# Reviewing a two-helix minibinder for a Bruchini ankyrin-repeat protein

An arginine stands out among the phenylalanines, leucines and valines of this site, offering a salt bridge on a largely greasy surface. It belongs to the target, an ANK_REP_REGION domain-containing protein from Bruchini, shown here as a sequence that may be just one domain. The structures and effects that follow come from a computational model, and however plausible, they have not been verified by measurement.

Target: MATFTPHTEKGRKELKETYFSAVNQGNLHLVTECLRRGQDPNSILDDSAALHIAAEKGDIGLGYILTADERTNVDIRMPSNRRTPLMLATQNERREFVQFLIKRGADSNCSAHNGYTALHIAVKIKCFGIVYDLVNSGANVRLFLTSFFQVFLTKIFS

Starting binder: QSKKEKIFNLLDMEQKILDTKMKKILREAKKIKDKKERKKFLKKGMKELESLADKFTKKLQAVLDQ

In silico complex, binder last:
Amino acid sequence: MATFTPHTEKGRKELKETYFSAVNQGNLHLVTECLRRGQDPNSILDDSAALHIAAEKGDIGLGYILTADERTNVDIRMPSNRRTPLMLATQNERREFVQFLIKRGADSNCSAHNGYTALHIAVKIKCFGIVYDLVNSGANVRLFLTSFFQVFLTKIFS
Amino acid sequence: QSKKEKIFNLLDMEQKILDTKMKKILREAKKIKDKKERKKFLKKGMKELESLADKFTKKLQAVLDQ
């Protein structure tokens, strides 16, 4: 009976609030329960999905719980800047979480709104280990070198 | 210099070279007043940048394969 999926807007809102509170606290049992009750793992609150929060913190346990749910978009983008969990893990030097996301099939070639990929971030912060991990996982070096060409092309045709 | 550091340094250098060349092409394009000639110049410059990016990519791949 405690597994009832809410069918009202108020009930869904309360489930979502409980879910994000549990995510921020690292309460893995409660996160699992919220997902079982039908909470969408790809929901956004304050510009972030739960997987963004896990990536930023390097919370492997939360990452495992979230990506075990087949609904979870491993490459989910923040609305404001189109950053993926891989980019956040890279920015915060969460190397183990970077490796985890790669193993879960994260696309290292996603680009944010400024054309930056996770590899750009790793090079900018001089994190040699993450640079190596990304390149060995198939990060597209040509894309890395040419990603800002899109901005250049926009200037040509504008 | 470790393999990881070598890869980083190569990526960093290659990106900087391409950025510098792109900025130079854009500065020269601003001096061309004829719209048709400016577009032709920019397209030639873009082709040169892509060719250089291909060369740089092959160089990095060679390092990775060591």
């Amino acid at each position: 009976m405690a597994t009832f999926t809410p069918h009202t807007e108020k009930g869904r809102k309360e489930l979502k609030e409980t879910y994000f509170s549990a995510v921020n606290q690292g309460n893995l049992h409660l996160v699992t329960e919220c997902l079982r009750r039908g909470q969408d793992p790809n929901s956004i609150l304050d510009d972030s999905a739960a997987l963004h929060i896990a990536a930023e913190k390097g919370d492997i346990g939360l990452g495992y719980i979230l990506t075990a749910d087949e609904r979870t978009n491993v490459d989910i983008r923040m609305p404001s800047n189109r950053r993926t969990p891989l980019m956040l893990a890279t920015q915060n030097e969460r190397r183990e979480f970077v490796q985890f996301l790669i193993k879960r099939g994260a696309d290292s070639n996603c680009s944010a709104h400024n054309g930056y990929t996770a590899l750009h971030i790793a090079v900018k912060i001089k994190c040699f280990g993450i640079v190596y991990d990304l390149v060995n996982s198939g990060a597209n070096v040509r894309l890395f070198l040419t990603s800002f060409f899109q901005v250049f092309l926009t200037k040509i045709f504008s | 210099q470790s393999k990881k550091e070598k890869i980083f340094n190569l990526l960093d250098m290659e990106q900087k070279i391409l950025d510098t060349k792109m900025k130079k092409i854009l500065r020269e394009a601003k001096k061309i007043k004829d719209k048709k000639e400016r577009k032709k110049f920019l397209k030639k410059g873009m082709k040169e940048l892509e060719s250089l990016a291909d060369k740089f990519t092959k160089k990095l791949q060679a390092v990775l394969d060591q």

The binder has 66 residues, so every higher residue number belongs to the target, and all mutations are in the binder. Its helix 1 runs from the target's F128 and Y132 past F144 to F152. Helix 2 returns along F149 toward V141 and V135, pairing D54 with that arginine, R142.

## Trial 1: F8M

F8, in binder helix 1, rests against the target's V123, K126 and F128. One would expect the F8M variant to bind more weakly than the starting design. The model cannot place M8 with confidence, so any explanation is tentative, but a flexible chain may be a poor substitute for a flat ring here. F8 stays.

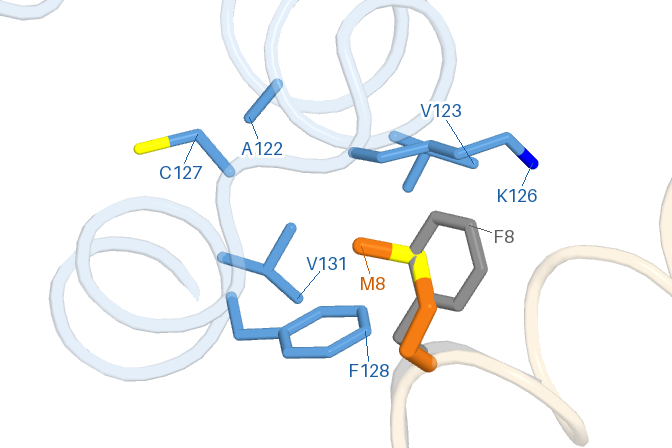
F8M beside V123, K126 and F128, with the old side chain in gray, the new one in orange and target residues in blue. The close-ups each come from a single predicted structure, whose polar contacts are dashed; a bond that most other predictions lack is treated as absent in the text.

## Trial 2: L49G

L49, in helix 2, leans on the target's F149. The complex with the binder bearing L49G is likely tighter than with the starting design. Glycine hardly reaches F149, but the binder's L18 now meets that ring, while K23 and L26 gain F148. Removing the leucine may let helix 1 settle closer to these phenylalanines. L49G is carried forward.

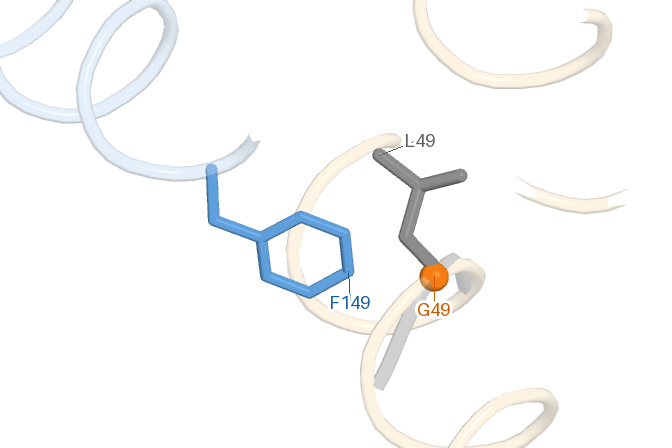
L49G beside the target's F149.

## Trial 3: K4N

K4, at the start of helix 1, lies on the target's Y132, close to the like charge of R95. For the K4N variant, binding probably persists unchanged. Asparagine keeps Y132, adds F128 and removes the positive charge, which suggests that the repulsion costs little. K4 remains.

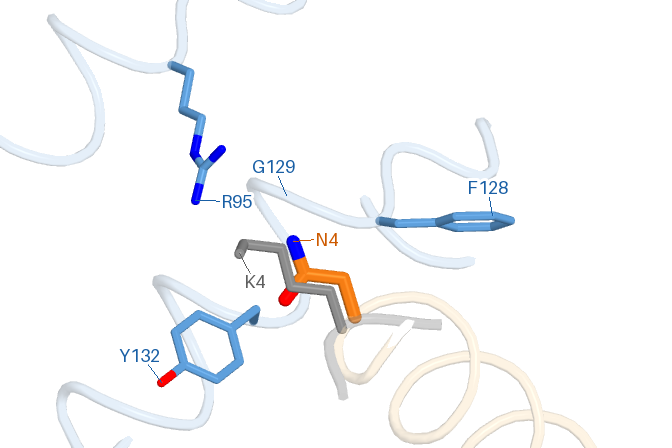
K4N near the target's R95, F128 and Y132.

## Trial 4: L60I

L60, late in helix 2, contacts the target's V141. In the L60I variant, the predicted association is stronger than in the best design so far. Isoleucine has the same partner, and the binder's L11 recovers a contact with V123 seen in the starting design. Branching nearer the backbone may fit this hydrophobic spot more snugly. L60I is kept.

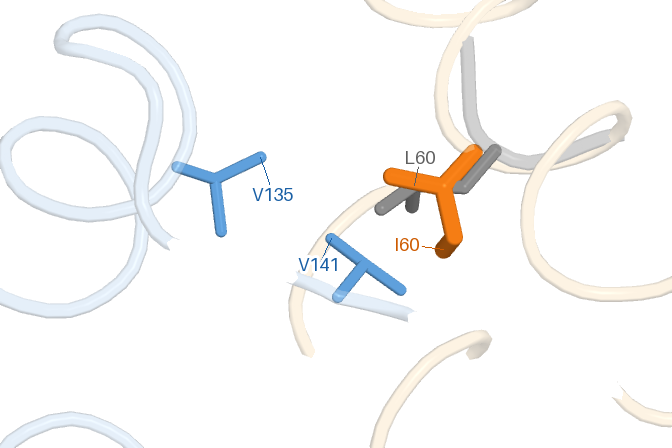
L60I with the target's V135 and V141.

## Trial 5: Q15A

Q15, midway along helix 1, sits against the target's F144. My read on Q15A is a probable loss in affinity. Alanine still touches F144, but the binder's L11 loses V123. A methyl group seems too small to support the packing here, and Q15 is retained.

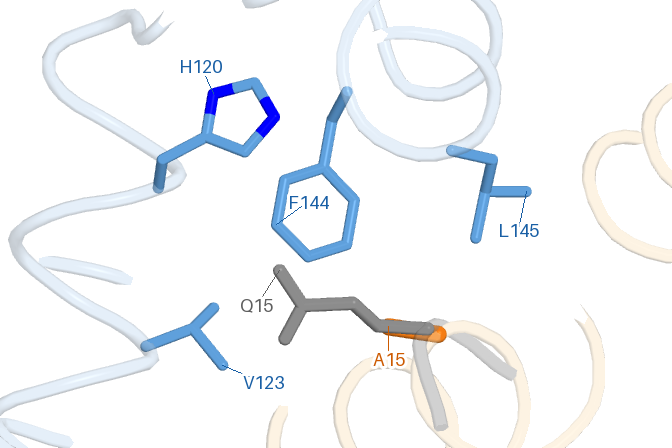
Q15A near the target's H120, V123, F144 and L145.

## Trial 6: M22Q and L64H

M22 in helix 1 touches the target's F149 and F152, while L64 at the end of helix 2 touches Y132 and V135. The double variant is predicted to show far weaker binding than the best design so far. Q22 lies against F148 and F149, H64 trades the leucine's packing for a hydrogen bond to N136, and the binder's K3 loses Y132. Both mutations put polar groups on hydrophobic surfaces, but this trial cannot divide the blame. The pair is dropped.

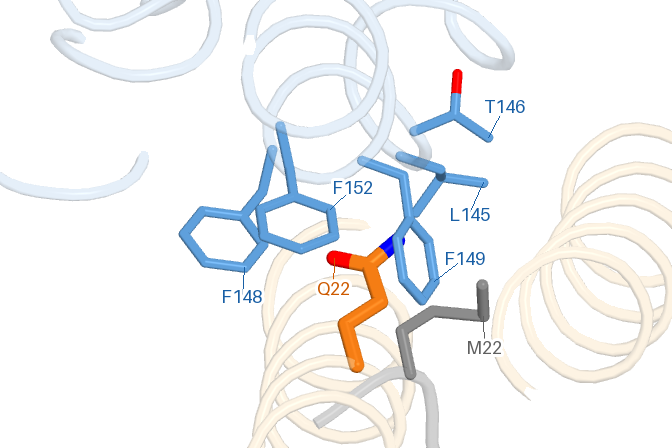
M22Q among the target's F148, F149 and F152.

## Trial 7: M22Q

Now only M22, the partner of the target's F149 and F152, changes. One would expect M22Q to bind more weakly than the best design so far. Glutamine contacts F148 and F152 and forms a hydrogen bond to the F148 backbone, while the binder's I7 gains V135 and L26 gains V151. These additions apparently fail to repay the cost of putting an amide among aromatic rings. M22 stays.

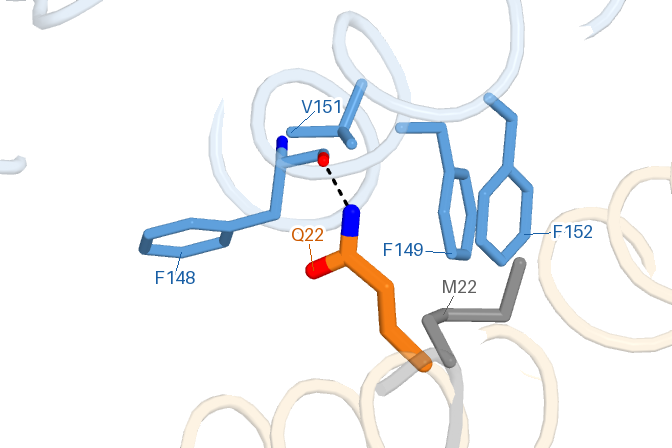
M22Q with the target's F148, F149, V151 and F152.

## Trial 8: D19K and L64H

D19 in helix 1 only grazes the target's F148, and L64 rests on Y132 and V135. The complex bearing D19K and L64H is likely tighter than with the best design so far. K19 lies against F148, H64 keeps V135 while forming a hydrogen bond to N136, and the binder's I7 picks up Y132. Lysine's long hydrocarbon stem may suit a ring better than a short carboxylate does, and histidine can combine packing with polar contact. Neither is tested alone, so the credit belongs to the pair, and both are carried forward.

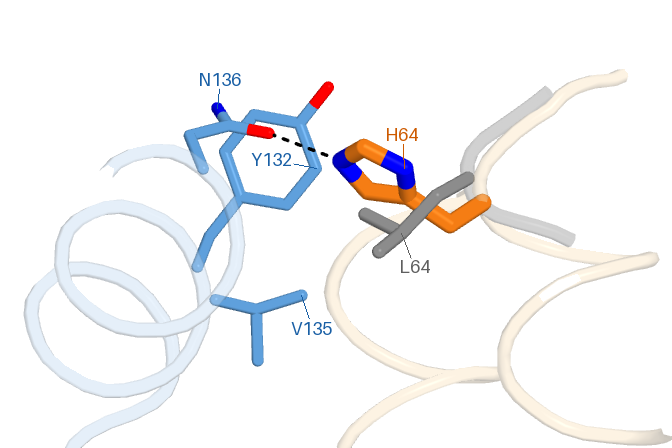
L64H beside the target's Y132, V135 and N136.

## Trial 9: K19D and I60L

K19 contacts the target's F148 and I60 contacts V141, and both revert to their starting residues. For this variant, binding probably deteriorates sharply. D19 leaves F148 and only brushes F152, while L60 stays on V141. The binder's I25 and L26 lose F152 and K39 loses I156, though L26 gains I156 and A53 gains L145. This suggests a shift in how the helices sit. Since I60L undoes an earlier predicted gain, the aspartate cannot be assigned the whole loss. K19 and I60 remain.

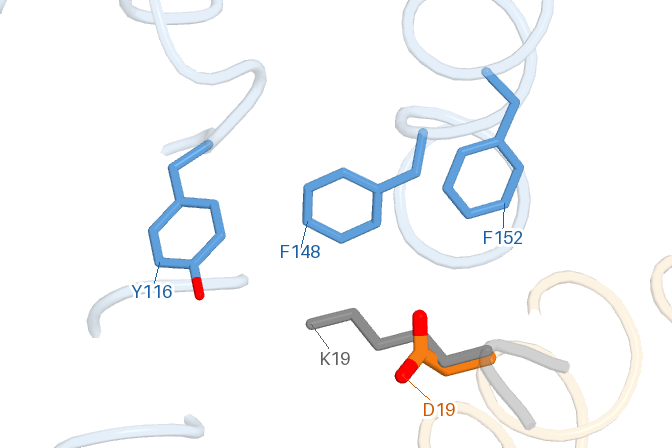
K19D near the target's Y116, F148 and F152.

## Trial 10: E14K

E14, in helix 1, is scarcely in contact with the target's L145. In the E14K variant, binding is predicted to be stronger than in the best design so far. Lysine is just as marginal a partner for L145, so the contacts do not explain the result. E14K is kept.

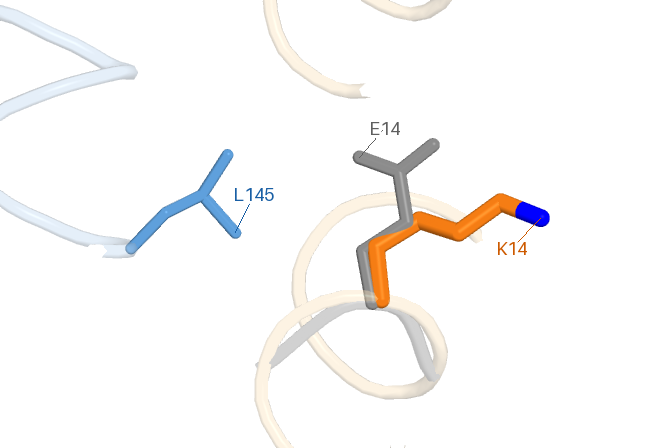
E14K near the target's L145.

## Trial 11: Q15W

Q15 still rests on the target's F144. My read on Q15W is probably no real difference in affinity. Tryptophan spreads across Y116, H120, V123, K124, F144 and F148, while the binder's L18 gains F148 and T57 gains R142. Taken with Q15A, this suggests that the position needs more than a methyl group, but that bulk beyond glutamine adds little. Q15 stays.

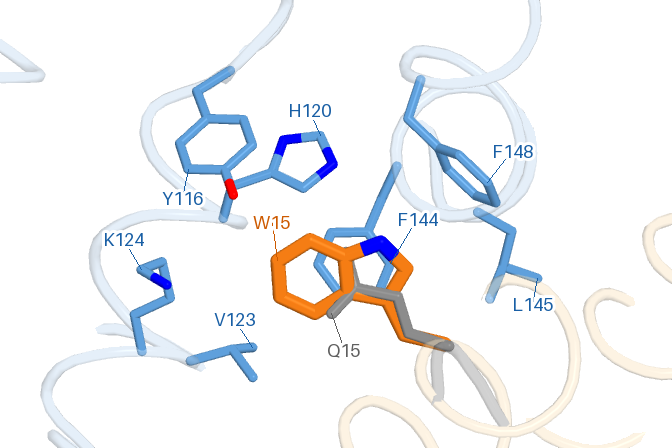
Q15W among the target's Y116, H120, V123, K124, F144 and F148.

## Trial 12: L26Q

L26, late in helix 1, touches the target's F152 and K155. The L26Q variant is expected to show binding on par with the best design so far. Glutamine forms a hydrogen bond to the F152 backbone and lies against I156. Near the end of the site, an amide may be easier to accommodate than at position 22. L26 is retained.

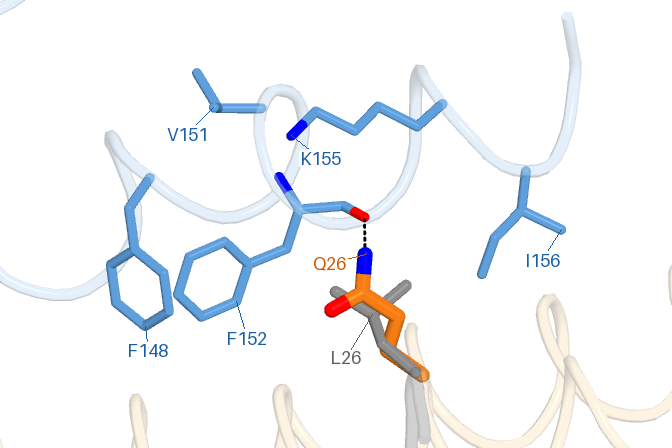
L26Q near the target's F152, K155 and I156.

## Trial 13: K4P and E50L

K4 lies on the target's Y132 near R95, and E50 in helix 2 lies on F149. One would expect the variant with K4P and E50L to bind more tightly than the best design so far. P4 meets F128 and Y132, L50 stays on F149, and the binder's F8 gains V131. Proline is often tolerated in a helix's first turn, and leucine is a more natural neighbor for a ring than glutamate. K4N suggests that losing the charge at position 4 is not enough, but neither mutation is isolated. Both are carried forward.

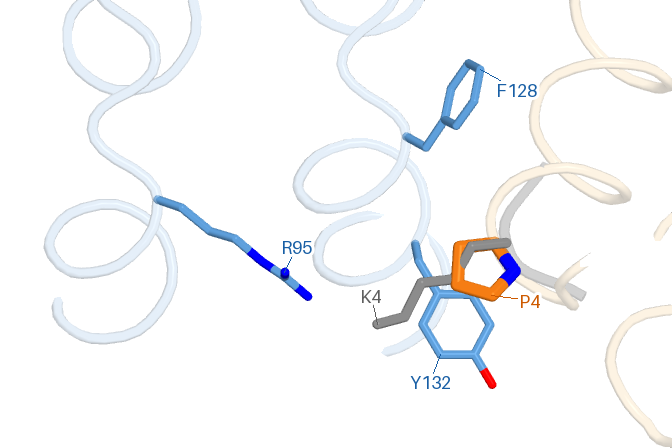
K4P beside the target's R95, F128 and Y132.

## Trial 14: F8W and M46F

F8 nestles among the target's V123, K126, F128 and V131, while M46 in helix 2 touches F149, F152 and L153. The complex bearing F8W and M46F is likely no different in strength from the best design so far. Both residues keep their partners, with W8 adding a hydrogen bond to the V123 backbone and F46 reaching I156. The larger side chains seem to fit without benefit, though opposite effects could be canceling. Neither is kept.

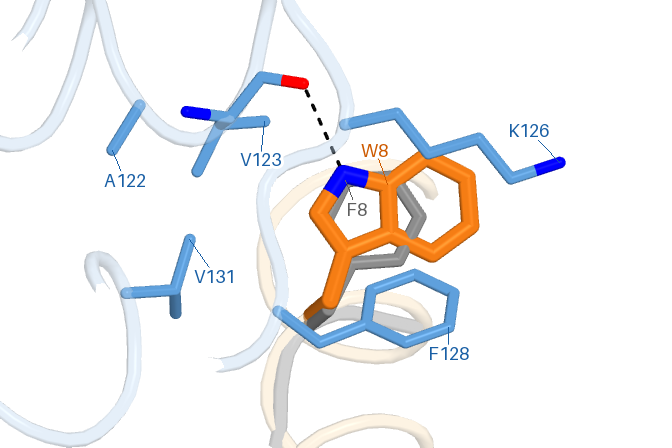
F8W with the target's V123, K126, F128 and V131.

## Trial 15: F8N

F8 again starts against the target's V123, K126, F128 and V131. For the F8N variant, binding probably deteriorates. Asparagine loses K126 and keeps the rest, while the binder's Q15 gains a hydrogen bond to H120. With methionine also faring poorly and tryptophan tolerated in a pair, this pocket appears to prefer an aromatic ring. F8 stays.

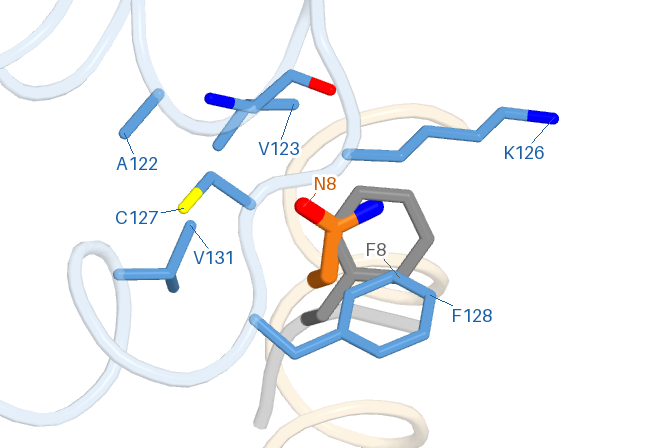
F8N with the target's V123, K126, F128 and V131.

## Trial 16: K19I

K19 lies along the target's F148. In the K19I variant, the modeled binding is as strong as in the best design so far. Isoleucine contacts the same ring, suggesting that nonpolar contact matters more here than positive charge. K19 remains.

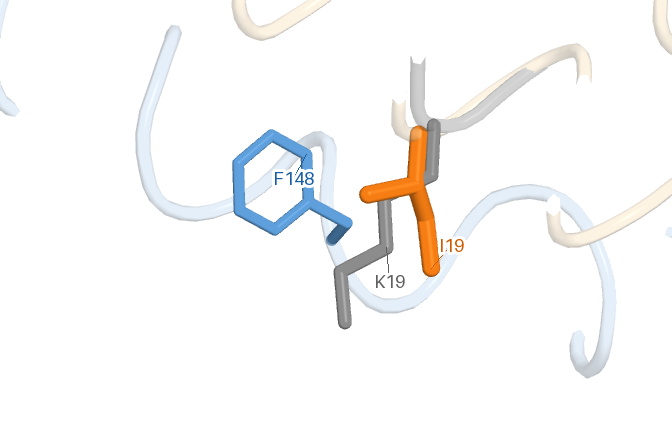
K19I beside the target's F148.

## The final design and what the target wants

The best design overall emerges from trial 13 and carries K4P, E14K, D19K, L49G, E50L, L60I and L64H. It is predicted to bind far better than the starting design, and its interface is modeled with confidence.

Final binder: QSKPEKIFNLLDMKQKILKTKMKKILREAKKIKDKKERKKFLKKGMKEGLSLADKFTKKIQAVHDQ

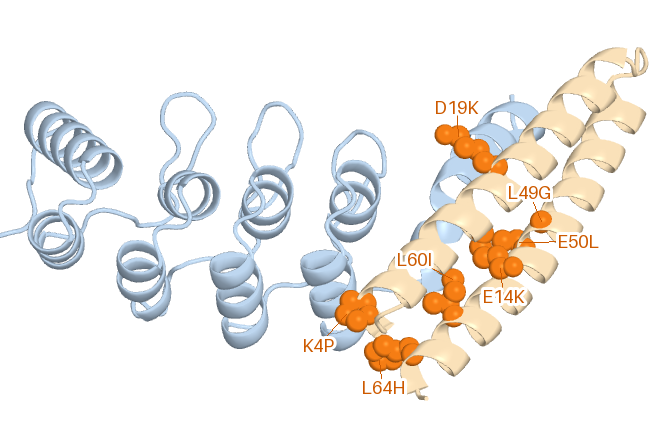
The final complex, with the target in pale blue, the binder in pale orange and the side chains that differ from the start as orange spheres.

The predictions favor a mostly hydrophobic face with a few polar partners. On helix 1, they favor an aromatic ring at position 8 against the target's V123, F128 and V131, something larger than alanine at 15 against F144, and methionine over glutamine at 22 among F148, F149 and F152. Lysine or isoleucine serves at 19 against F148, and lysine is preferred to glutamate at 14 for reasons that remain unclear.

On helix 2, they favor glycine over leucine at 49 and isoleucine over leucine at 60, against V141. P4 with L50, and K19 with H64, have support as pairs. The binder's L11, L18 and L42 supply further packing and D54 pairs with R142, but these positions are untested.

The modeled results argue against methionine or asparagine at 8, alanine at 15, glutamine at 22, and aspartate at 19 combined with leucine at 60. They also caution against extra bulk or hydrogen bonds for their own sake, since Q15W, L26Q and the pair F8W and M46F all make new contacts with no predicted gain.